Student: This site mixes charged side chains with exposed aromatic rings, so a binder has to cover greasy surface without leaving charges stranded. How does a nanobody manage both?
The target is a cysteine-rich CPCC domain-containing protein from Pseudomonadota: MTHDTKFPCPCCGYRVHDREPGFNQVCPICGWEDDLTQLRFARMPGSSNTVSLEEAQLNFRDYGASERRSIGNTRTPVEGEIRDDGWRPIDPSRDNIEQPVRGIAYGDSYPWPDTTVLYYWRMSYWRRVVG
The starting nanobody is: QVQLQESGGGSVQAGGSLRLSCVASGSSFSLYVMDWYRQAPGKQRELVAGINKQGYPNYGDFVKGRFTISRDNAKNTVYLQMDSLKPEDTAVYYCAAERQDYFGYKTEYWGHGTQVTVSS

In silico complex, binder last:
């Protein structure tokens, strides 16, 4: 399977995963575990990853890993590993990142069957603000 | 080390239902993504459904709402409810457990499979 059919890690942007978003694959480049809840609620810490996606992206910029515990377990991208088109770190002034509301069960509100619409940097982002 | 044992397979008429179960032995069931795969004679093994560590499912396109995956971490069990069965669903169904570590190494365990046969 070519890297063109792979899914991006949202922390570093590289197409490394062979499962759709949220199937708990660990990015070999940055160490981020692909957690569906933390993709949707990208400012929420404390699910599969100690830090939020937003914080992990800053960590990757600053020291090359999603979290300090992943330092030494990362690598640079290999030939053929490309960033997803248009990937960039979260920008709170542009991105309509959802915040969870205490007491709400979200399981039925995920965008099945196509969870790739949770990729905030894509034109297909389900919460994209038009205007 | 994880060992997986499927049950619930059998023969059914088209339009019928079956419920597959897969019981995992070993520790840390909640850390695994659980999948059901199937393989018909002469075909490649294909993903039927998966359920992530948080309990969110996905399905192969051919499922079209007919099957439901669920997990019960207290019982170390994953289920596949199969409704509106078609002869094309005839296959051996396999339970799988997978996880990746920080180094990206994928660990997989597979059950022995259970036969599902759907008659016209």
């Amino acid at each position: 399977m070519t890297h063109d059919t792979k899914f991006p890690c949202p922390c570093c942007g590289y197409r490394v995963h062979d499962r759709e978003p949220g199937f708990n694959q660990v990015c070999p480049i940055c160490g981020w575990e692909d957690d569906l809840t933390q993709l949707r609620f990208a400012r929420m810490p404390g699910s599969s990853n100690t830090v939020s996606l937003e914080e992990a992206q800053l960590n990757f910029r600053d020291y090359g890993a999603s979290e300090r515990r992943s330092i030494g377990n990362t690598r640079t991208p290999v030939e053929g590993e490309i960033r997803d088109d248009g990937w960039r770190p979260i920008d709170p002034s542009r991105d309509n990142i959802e915040q969870p509301v205490r007491g709400i069960a979200y399981g039925d509100s995920y965008p099945w069957p196509d969870t790739t619409v949770l990729y905030y940097w894509r034109m297909s982002y389900w919460r994209r603000v038009v205007g | 080390q994880v060992q997986l044992q499927e049950s619930g397979g059998g023969s059914v008429q088209a339009g019928g239902s079956l419920r597959l179960s897969c019981v995992a032995s070993g520790s840390s069931f909640s850390l695994y993504v659980m999948d059901w795969y199937r393989q018909a004679p002469g075909k490649q093994r294909e993903l039927v459904a998966g359920i992530n560590k948080q309990g969110y499912p996905n399905y192969g396109d051919f499922v079209k709402g007919r099957f439901t995956i669920s997990r019960d971490n207290a019982k170390n069990t994953v289920y596949l409810q199969m409704d509106s069965l078609k002869p094309e669903d005839t296959a051996v169904y396999y339970c799988a457990a997978e996880r990746q570590d920080y180094f990206g190494y994928k660990t997989e365990y597979w059950g022995h499979g259970t036969q599902v046969t759907v008659s016209s």

Tutor: At the outset, its CDR1 and CDR2 loops rest on the target's Phe23, while its Asp35 and Glu98 pair with the target's Arg19. Numbering is sequential along each chain, with no antibody scheme. Every structure here is a computed model, and every outcome a prediction drawn from such models.

Student: Round one changes the binder's Ile51 to Phe, in CDR2, where it just grazes the target's Phe23. In which direction does that push binding?

Tutor: Steeply downward, by prediction, and no reliable pose emerges. Position 51 usually faces into a nanobody's fold, so a ring may disturb the loop. The start remains our working design.

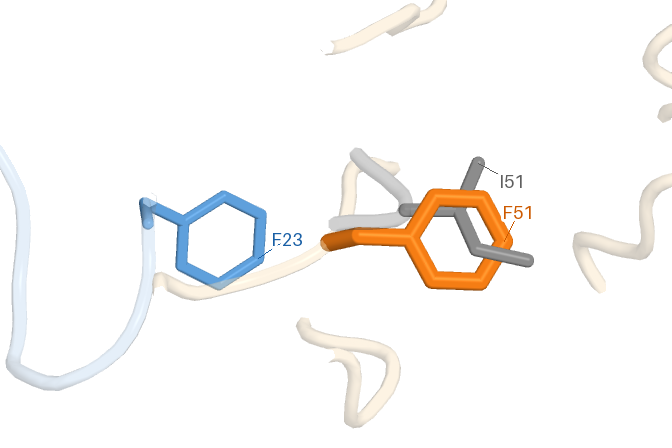
Ile51 to Phe, overlaid on the earlier pose near Phe23, with the old side chain gray, the new one orange and target residues blue. Dashes in these pictures mark polar contacts in a single prediction; only those that persist from model to model count as bonds in the text.

Student: Next is Pro57 to Ala, also in CDR2. The proline lightly touches the target's Phe23 and Trp112. Does this sacrifice binding strength?

Tutor: Yes, predicted strength falls and the placement becomes uncertain, so proline stays. Its ring restricts the backbone, which may help hold CDR2 in shape.

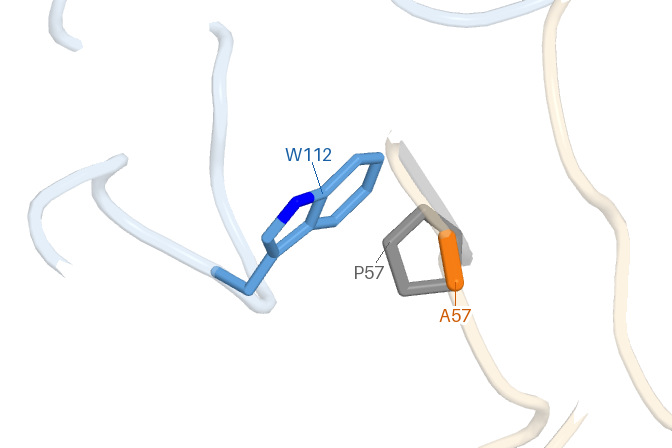
Pro57 to Ala, beside the target's Trp112.

Student: The binder's Gln54, in CDR2, hydrogen-bonds to the target's Asp35 and Ser48. Is Gln54 to Tyr an improvement?

Tutor: No, a large predicted regression, with no dependable complex. A rigid ring probably fits poorly where a flexible amide reaches polar partners. We keep glutamine.

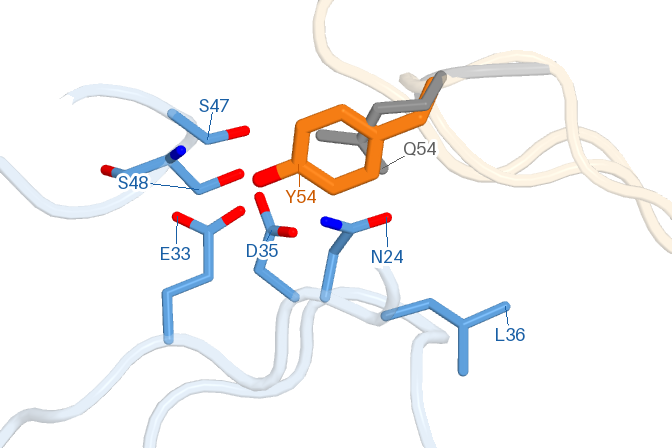
Gln54 to Tyr on the earlier pose, with target residues including Asp35 and Ser48.

Student: Now Gly50 to Tyr, Lys53 to Ser and Pro57 to Asn, all in CDR2. Gly50 skims the target's Arg19 and Phe23, and Pro57 its Phe23 and Trp112. Lys53 forms a salt bridge with the target's Glu33, and both packs against Asn24 and hydrogen-bonds to it through the backbone. What is the impact?

Tutor: Strongly negative, most likely, and the model cannot settle on a pose. Added bulk, a lost charge or a looser backbone could each be responsible. None of these edits is kept.

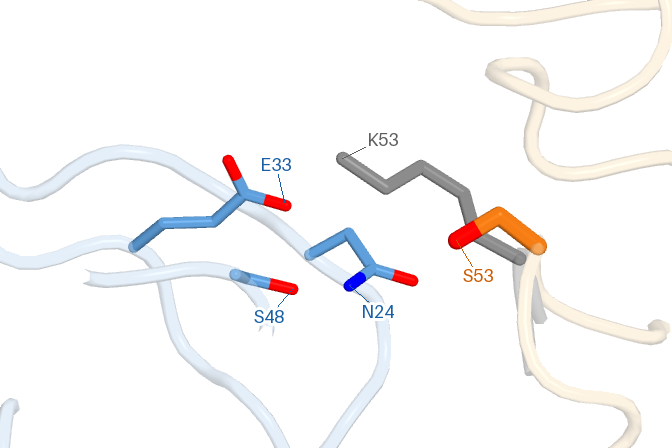
Lys53 to Ser on the earlier pose, near the target's Asn24, Glu33 and Ser48.

Student: In CDR3, Gly104 brushes the target's Val26. Which way does Gly104 to Val move binding?

Tutor: Far downward in the prediction, with no trustworthy pose, so glycine stays. It can adopt backbone angles that branched valine resists, and the loop may need them.

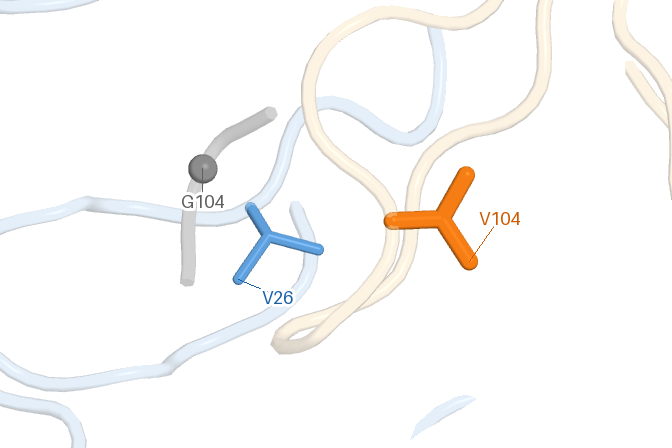
Gly104 to Val on the earlier pose, beside the target's Val26.

Student: This round combines Gly50 to Pro, Tyr56 to Phe and Gly104 to Phe. The glycines make only the light contacts we've seen, while CDR2's Tyr56 lies against the target's Leu36, Tyr110 and Trp112. Is strength sacrificed?

Tutor: Yes, a great deal is expected to go, along with any clear pose, and the set is dropped. With both glycines replaced too, we can't tell whether the tyrosine's hydroxyl matters.

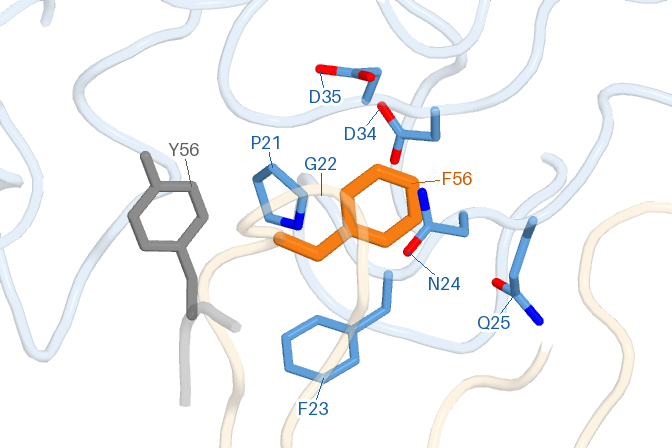
Tyr56 to Phe on the earlier pose, with target residues including Phe23, Asn24 and Asp35.

Student: What about Tyr56 to Arg, Gln100 to Tyr and Phe103 to Ser? Tyr56 covers that same patch. In CDR3, Gln100 rests on the target's Val26 and hydrogen-bonds to its backbone, and Phe103 leans on the target's Asn73. Is this variant better?

Tutor: No, it is predicted to be much worse and cannot be placed reliably. Putting a charge against a greasy patch is a plausible cause, though no edit is isolated. The working design is unchanged.

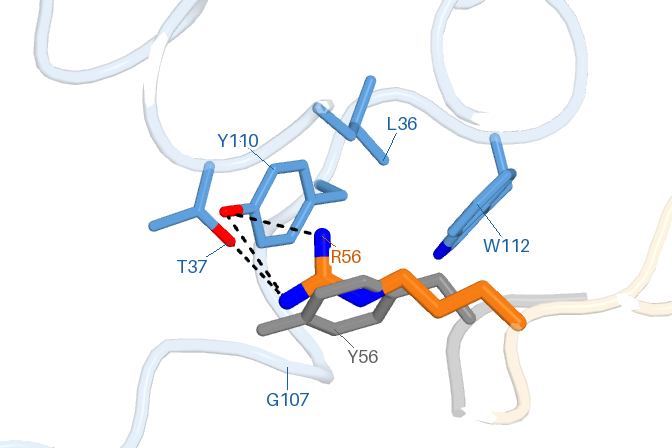
Tyr56 to Arg, among the target's Leu36, Tyr110 and Trp112.

Student: CDR3's Lys106 only just reaches the target's Gln25. How would you describe the impact of Lys106 to His?

Tutor: Very negative, most likely, with no convincing pose, so lysine stays. That faint contact doesn't explain it, although histidine is shorter and mostly uncharged.

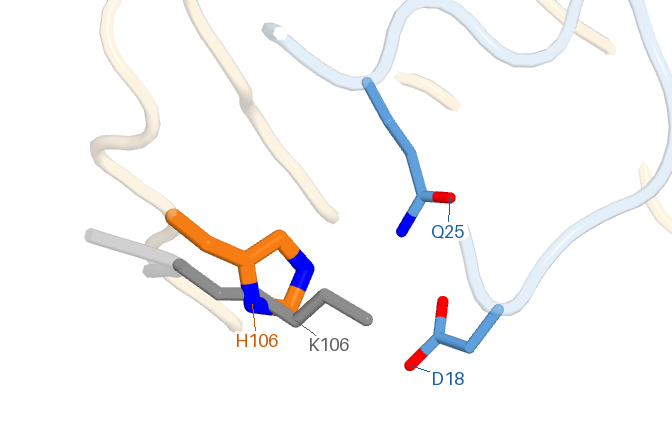
Lys106 to His on the earlier pose, near the target's Asp18 and Gln25.

Student: Asn58, in CDR2, hydrogen-bonds to the target's Glu20 and sits against Glu20 and Phe23. Where does Asn58 to Ala take binding?

Tutor: Upward, by prediction, and this becomes the working design. Ala58 gives up the hydrogen bond but still packs against the target's Phe23. A methyl group may suit that ring better, and an exposed hydrogen bond often earns little because water can supply one too.

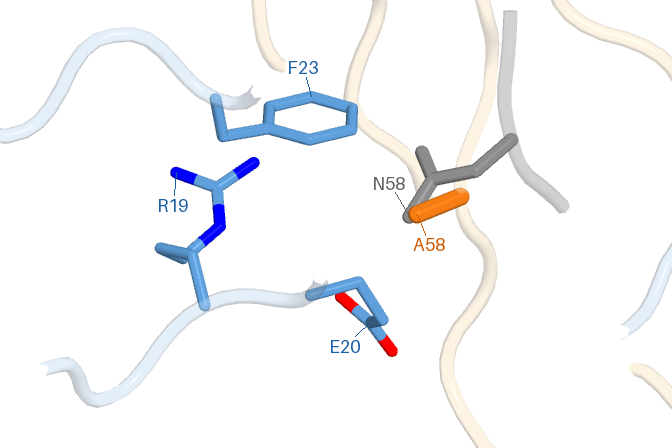
Asn58 to Ala, with the target's Arg19, Glu20 and Phe23.

Student: Then comes Tyr56 to Leu, alone, where the binder meets the target's Leu36, Tyr110 and Trp112. Does it cost strength?

Tutor: Yes, the predicted loss is large and no firm pose remains. Leucine is greasy too, so the patch seems to need more than that, perhaps tyrosine's broad, flat shape. Tyrosine stays.

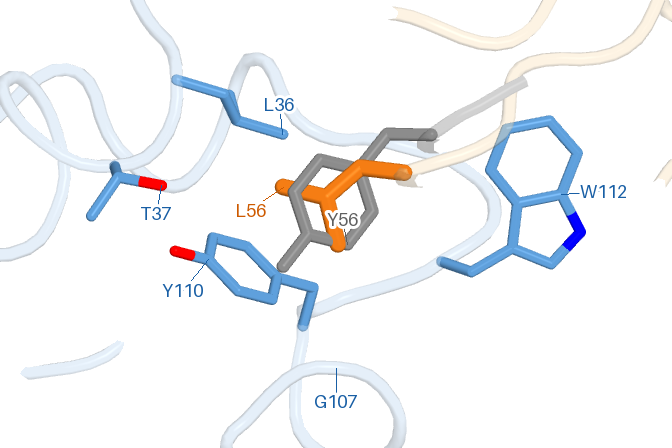
Tyr56 to Leu, facing the target's Leu36, Tyr110 and Trp112.

Student: In the working design, the binder's Phe103 merely grazes the target's Arg69 and Asn73. Is Phe103 to Ile an improvement?

Tutor: Yes, a large predicted improvement, and it joins Ala58 in the working design. Ile103 packs against the target's Asn73, and the binder's Tyr56 gains contact with the target's Gly107. A more compact side chain may let the whole nanobody seat better.

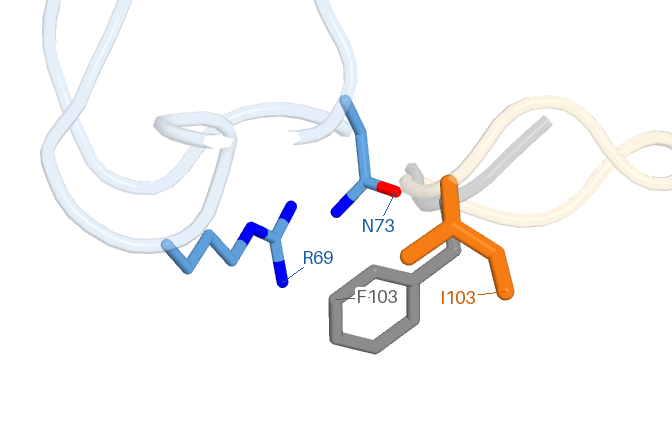
Phe103 to Ile, near the target's Arg69 and Asn73.

Student: Gly55, in CDR2, has no lasting contact with the target. What is the impact of Gly55 to Ser?

Tutor: Negligible, most likely. Serine finds no steady partner either, and the loop apparently has room for it. With no clear gain, we keep glycine.

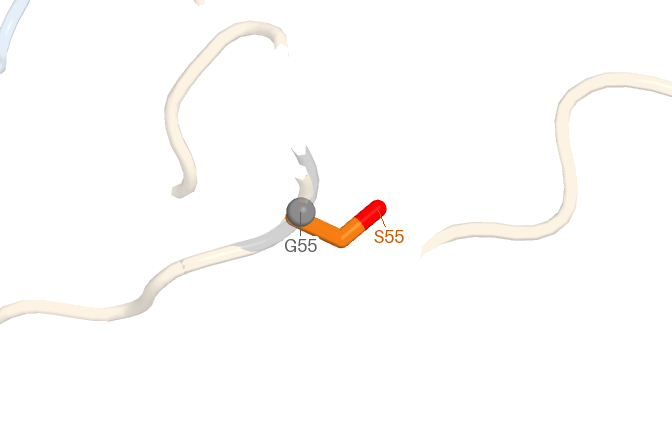
Gly55 to Ser, with no target residue close enough to draw.

Student: Next are Ala58 to Lys, Gln100 to Val and Tyr102 to Ser. Ala58 rests on the target's Phe23, Gln100 holds its Val26, and CDR3's Tyr102 lies against its Arg69. In which direction does binding go?

Tutor: Sharply downward, the prediction says, with no credible pose, so all are discarded. Lysine may crowd the target's Phe23, valine cannot hydrogen-bond through its side chain, and serine lacks a ring, but their effects can't be separated.

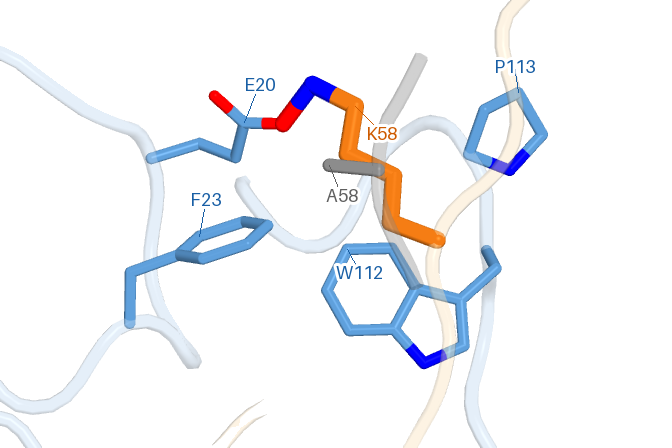
Ala58 to Lys, with target residues including Glu20, Phe23 and Trp112.

Student: Ile51 to Phe returns, now alongside Ala58 and Ile103. The isoleucine still has only slight contact with the target's Phe23. Is strength sacrificed in this setting?

Tutor: Yes, heavily in the model, and again the pose is unresolved. The same result in both settings suggests a problem local to position 51, so isoleucine stays.

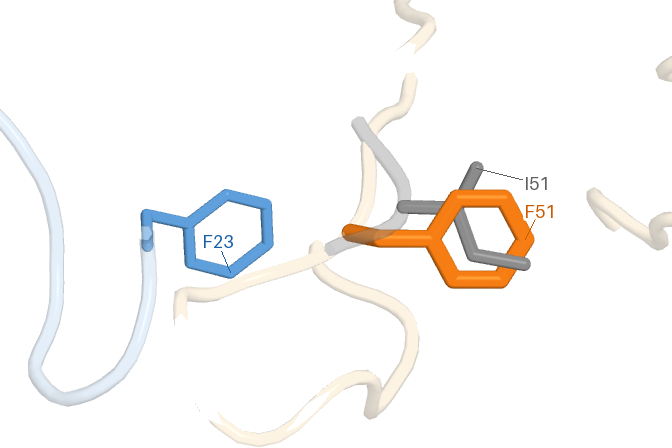
Ile51 to Phe on the working design's pose, beside the target's Phe23.

Student: The binder's Lys106 still just touches the target's Gln25. Is Lys106 to Thr an improvement?

Tutor: No, a large predicted regression, and we keep lysine. Threonine makes no steady contact with the target. Both replacements give up reach and a dependable positive charge, which may matter near the target's Asp18.

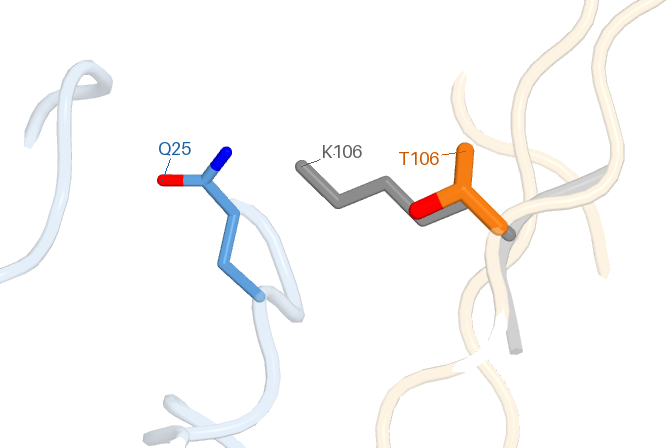
Lys106 to Thr, near the target's Gln25.

Student: And the impact of Ile51 to Tyr, at that glancing contact with the target's Phe23?

Tutor: Strongly negative, most likely, with no secure placement. Both aromatic replacements fare badly, which fits the idea of too little room for a ring. Isoleucine remains.

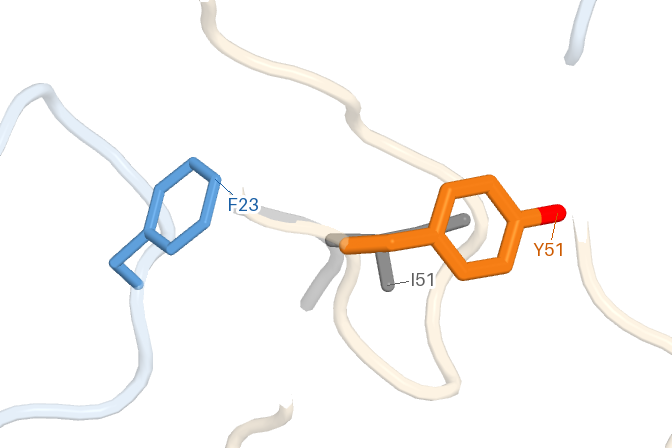
Ile51 to Tyr on the working design's pose, beside the target's Phe23.

Student: Now CDR3 gets Gln100 to Ser, Ile103 to Ser and Glu108 to Thr. Gln100 packs on the target's Val26 and bonds to its backbone, Ile103 rests on its Asn73, and Glu108 has no steady partner. Which way does binding move?

Tutor: Upward, by prediction, and all three enter the working design. Ser100 keeps the hydrogen bond to the target's Val26 backbone and nestles against Gln25 and Val26. Ser103 hydrogen-bonds to the target's Asn73, while Thr108 stays out of steady contact. The binder's Tyr102 trades the target's Arg69 for Asn73, and Lys106 forms a salt bridge with the target's Asp18.

Smaller polar side chains may let CDR3 settle differently, but no single edit can take the credit. Ser103 also appeared in round seven's much poorer variant, so its companions evidently matter.

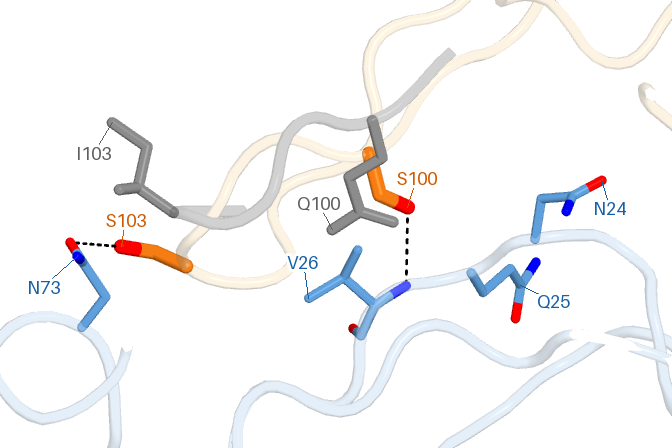
Gln100 to Ser and Ile103 to Ser, with the target's Asn24, Gln25, Val26 and Asn73.

Student: Consider the binder's Asp35 to Asn, Gly50 to Asn and Tyr102 to Asn. Asp35, in CDR1, forms a salt bridge with the target's Arg19, Gly50 skims its Arg19 and Phe23, and Tyr102 lies on its Asn73. Do these sacrifice strength?

Tutor: Yes, predicted strength drops steeply and no pose is well supported, so none is kept. Neutralizing a partner of the target's Arg19 is a reasonable suspect, but so are filling the space at position 50 and removing the ring at 102.

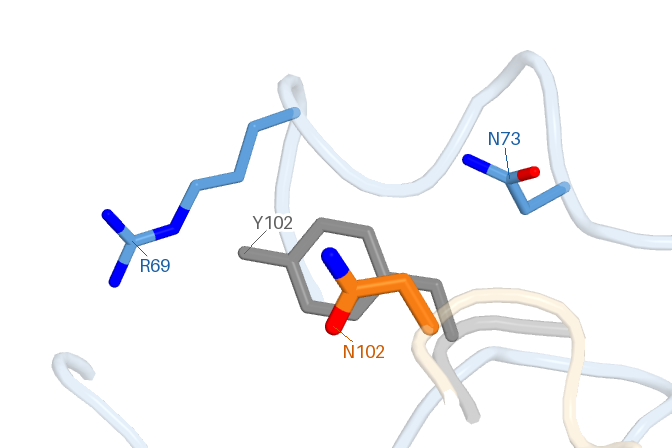
Tyr102 to Asn on the working design's pose, near the target's Arg69 and Asn73.

Student: Which design comes out best overall?

Tutor: The one from round seventeen, carrying Ala58, Ser100, Ser103 and Thr108. It is predicted to bind far better than the start, and its modelled interface is a confident one.
Its sequence is: QVQLQESGGGSVQAGGSLRLSCVASGSSFSLYVMDWYRQAPGKQRELVAGINKQGYPAYGDFVKGRFTISRDNAKNTVYLQMDSLKPEDTAVYYCAAERSDYSGYKTTYWGHGTQVTVSS

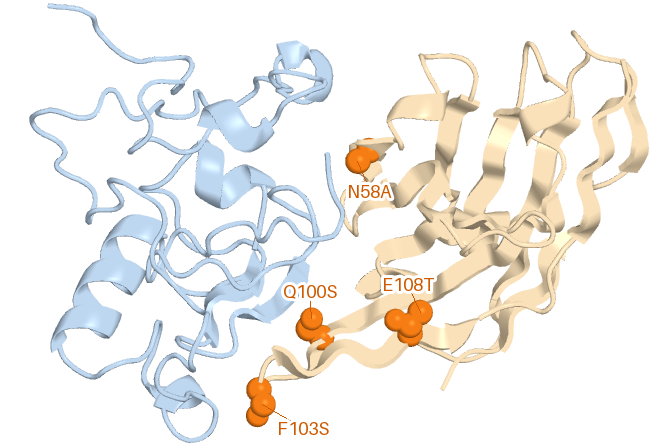
The final complex, with the target pale blue, the binder pale orange and side chains that differ from the start as orange spheres.

Student: So what does this target want from a binder?

Tutor: The predictions favor nonpolar cover with matched charges around it. The binder's Val33, Asn52 and small Ala58 surround the target's Phe23, with Asn52 also bonding to the Gly22 backbone. A tyrosine at 56 covers the target's Leu36, Tyr110 and Trp112. Acidic side chains at the binder's 35 and 98 meet the target's Arg19, while lysines at 53 and 106 meet Glu33 and Asp18, though only 106 was varied alone.

In CDR3, they favor hydrogen bonding from position 100 to the target's Val26 backbone, and Tyr102 plus something more compact than phenylalanine at 103 against its Asn73. The serines at 100 and 103 are supported only as a set with Thr108.

They argue against rings at the binder's 51 and 54, leucine at 56, and replacing Pro57, Gly104 or Lys106. Replacing Gly50 looks risky too, though it never changed alone. A residue that hardly touches the target can still matter greatly, perhaps by shaping the loop that does.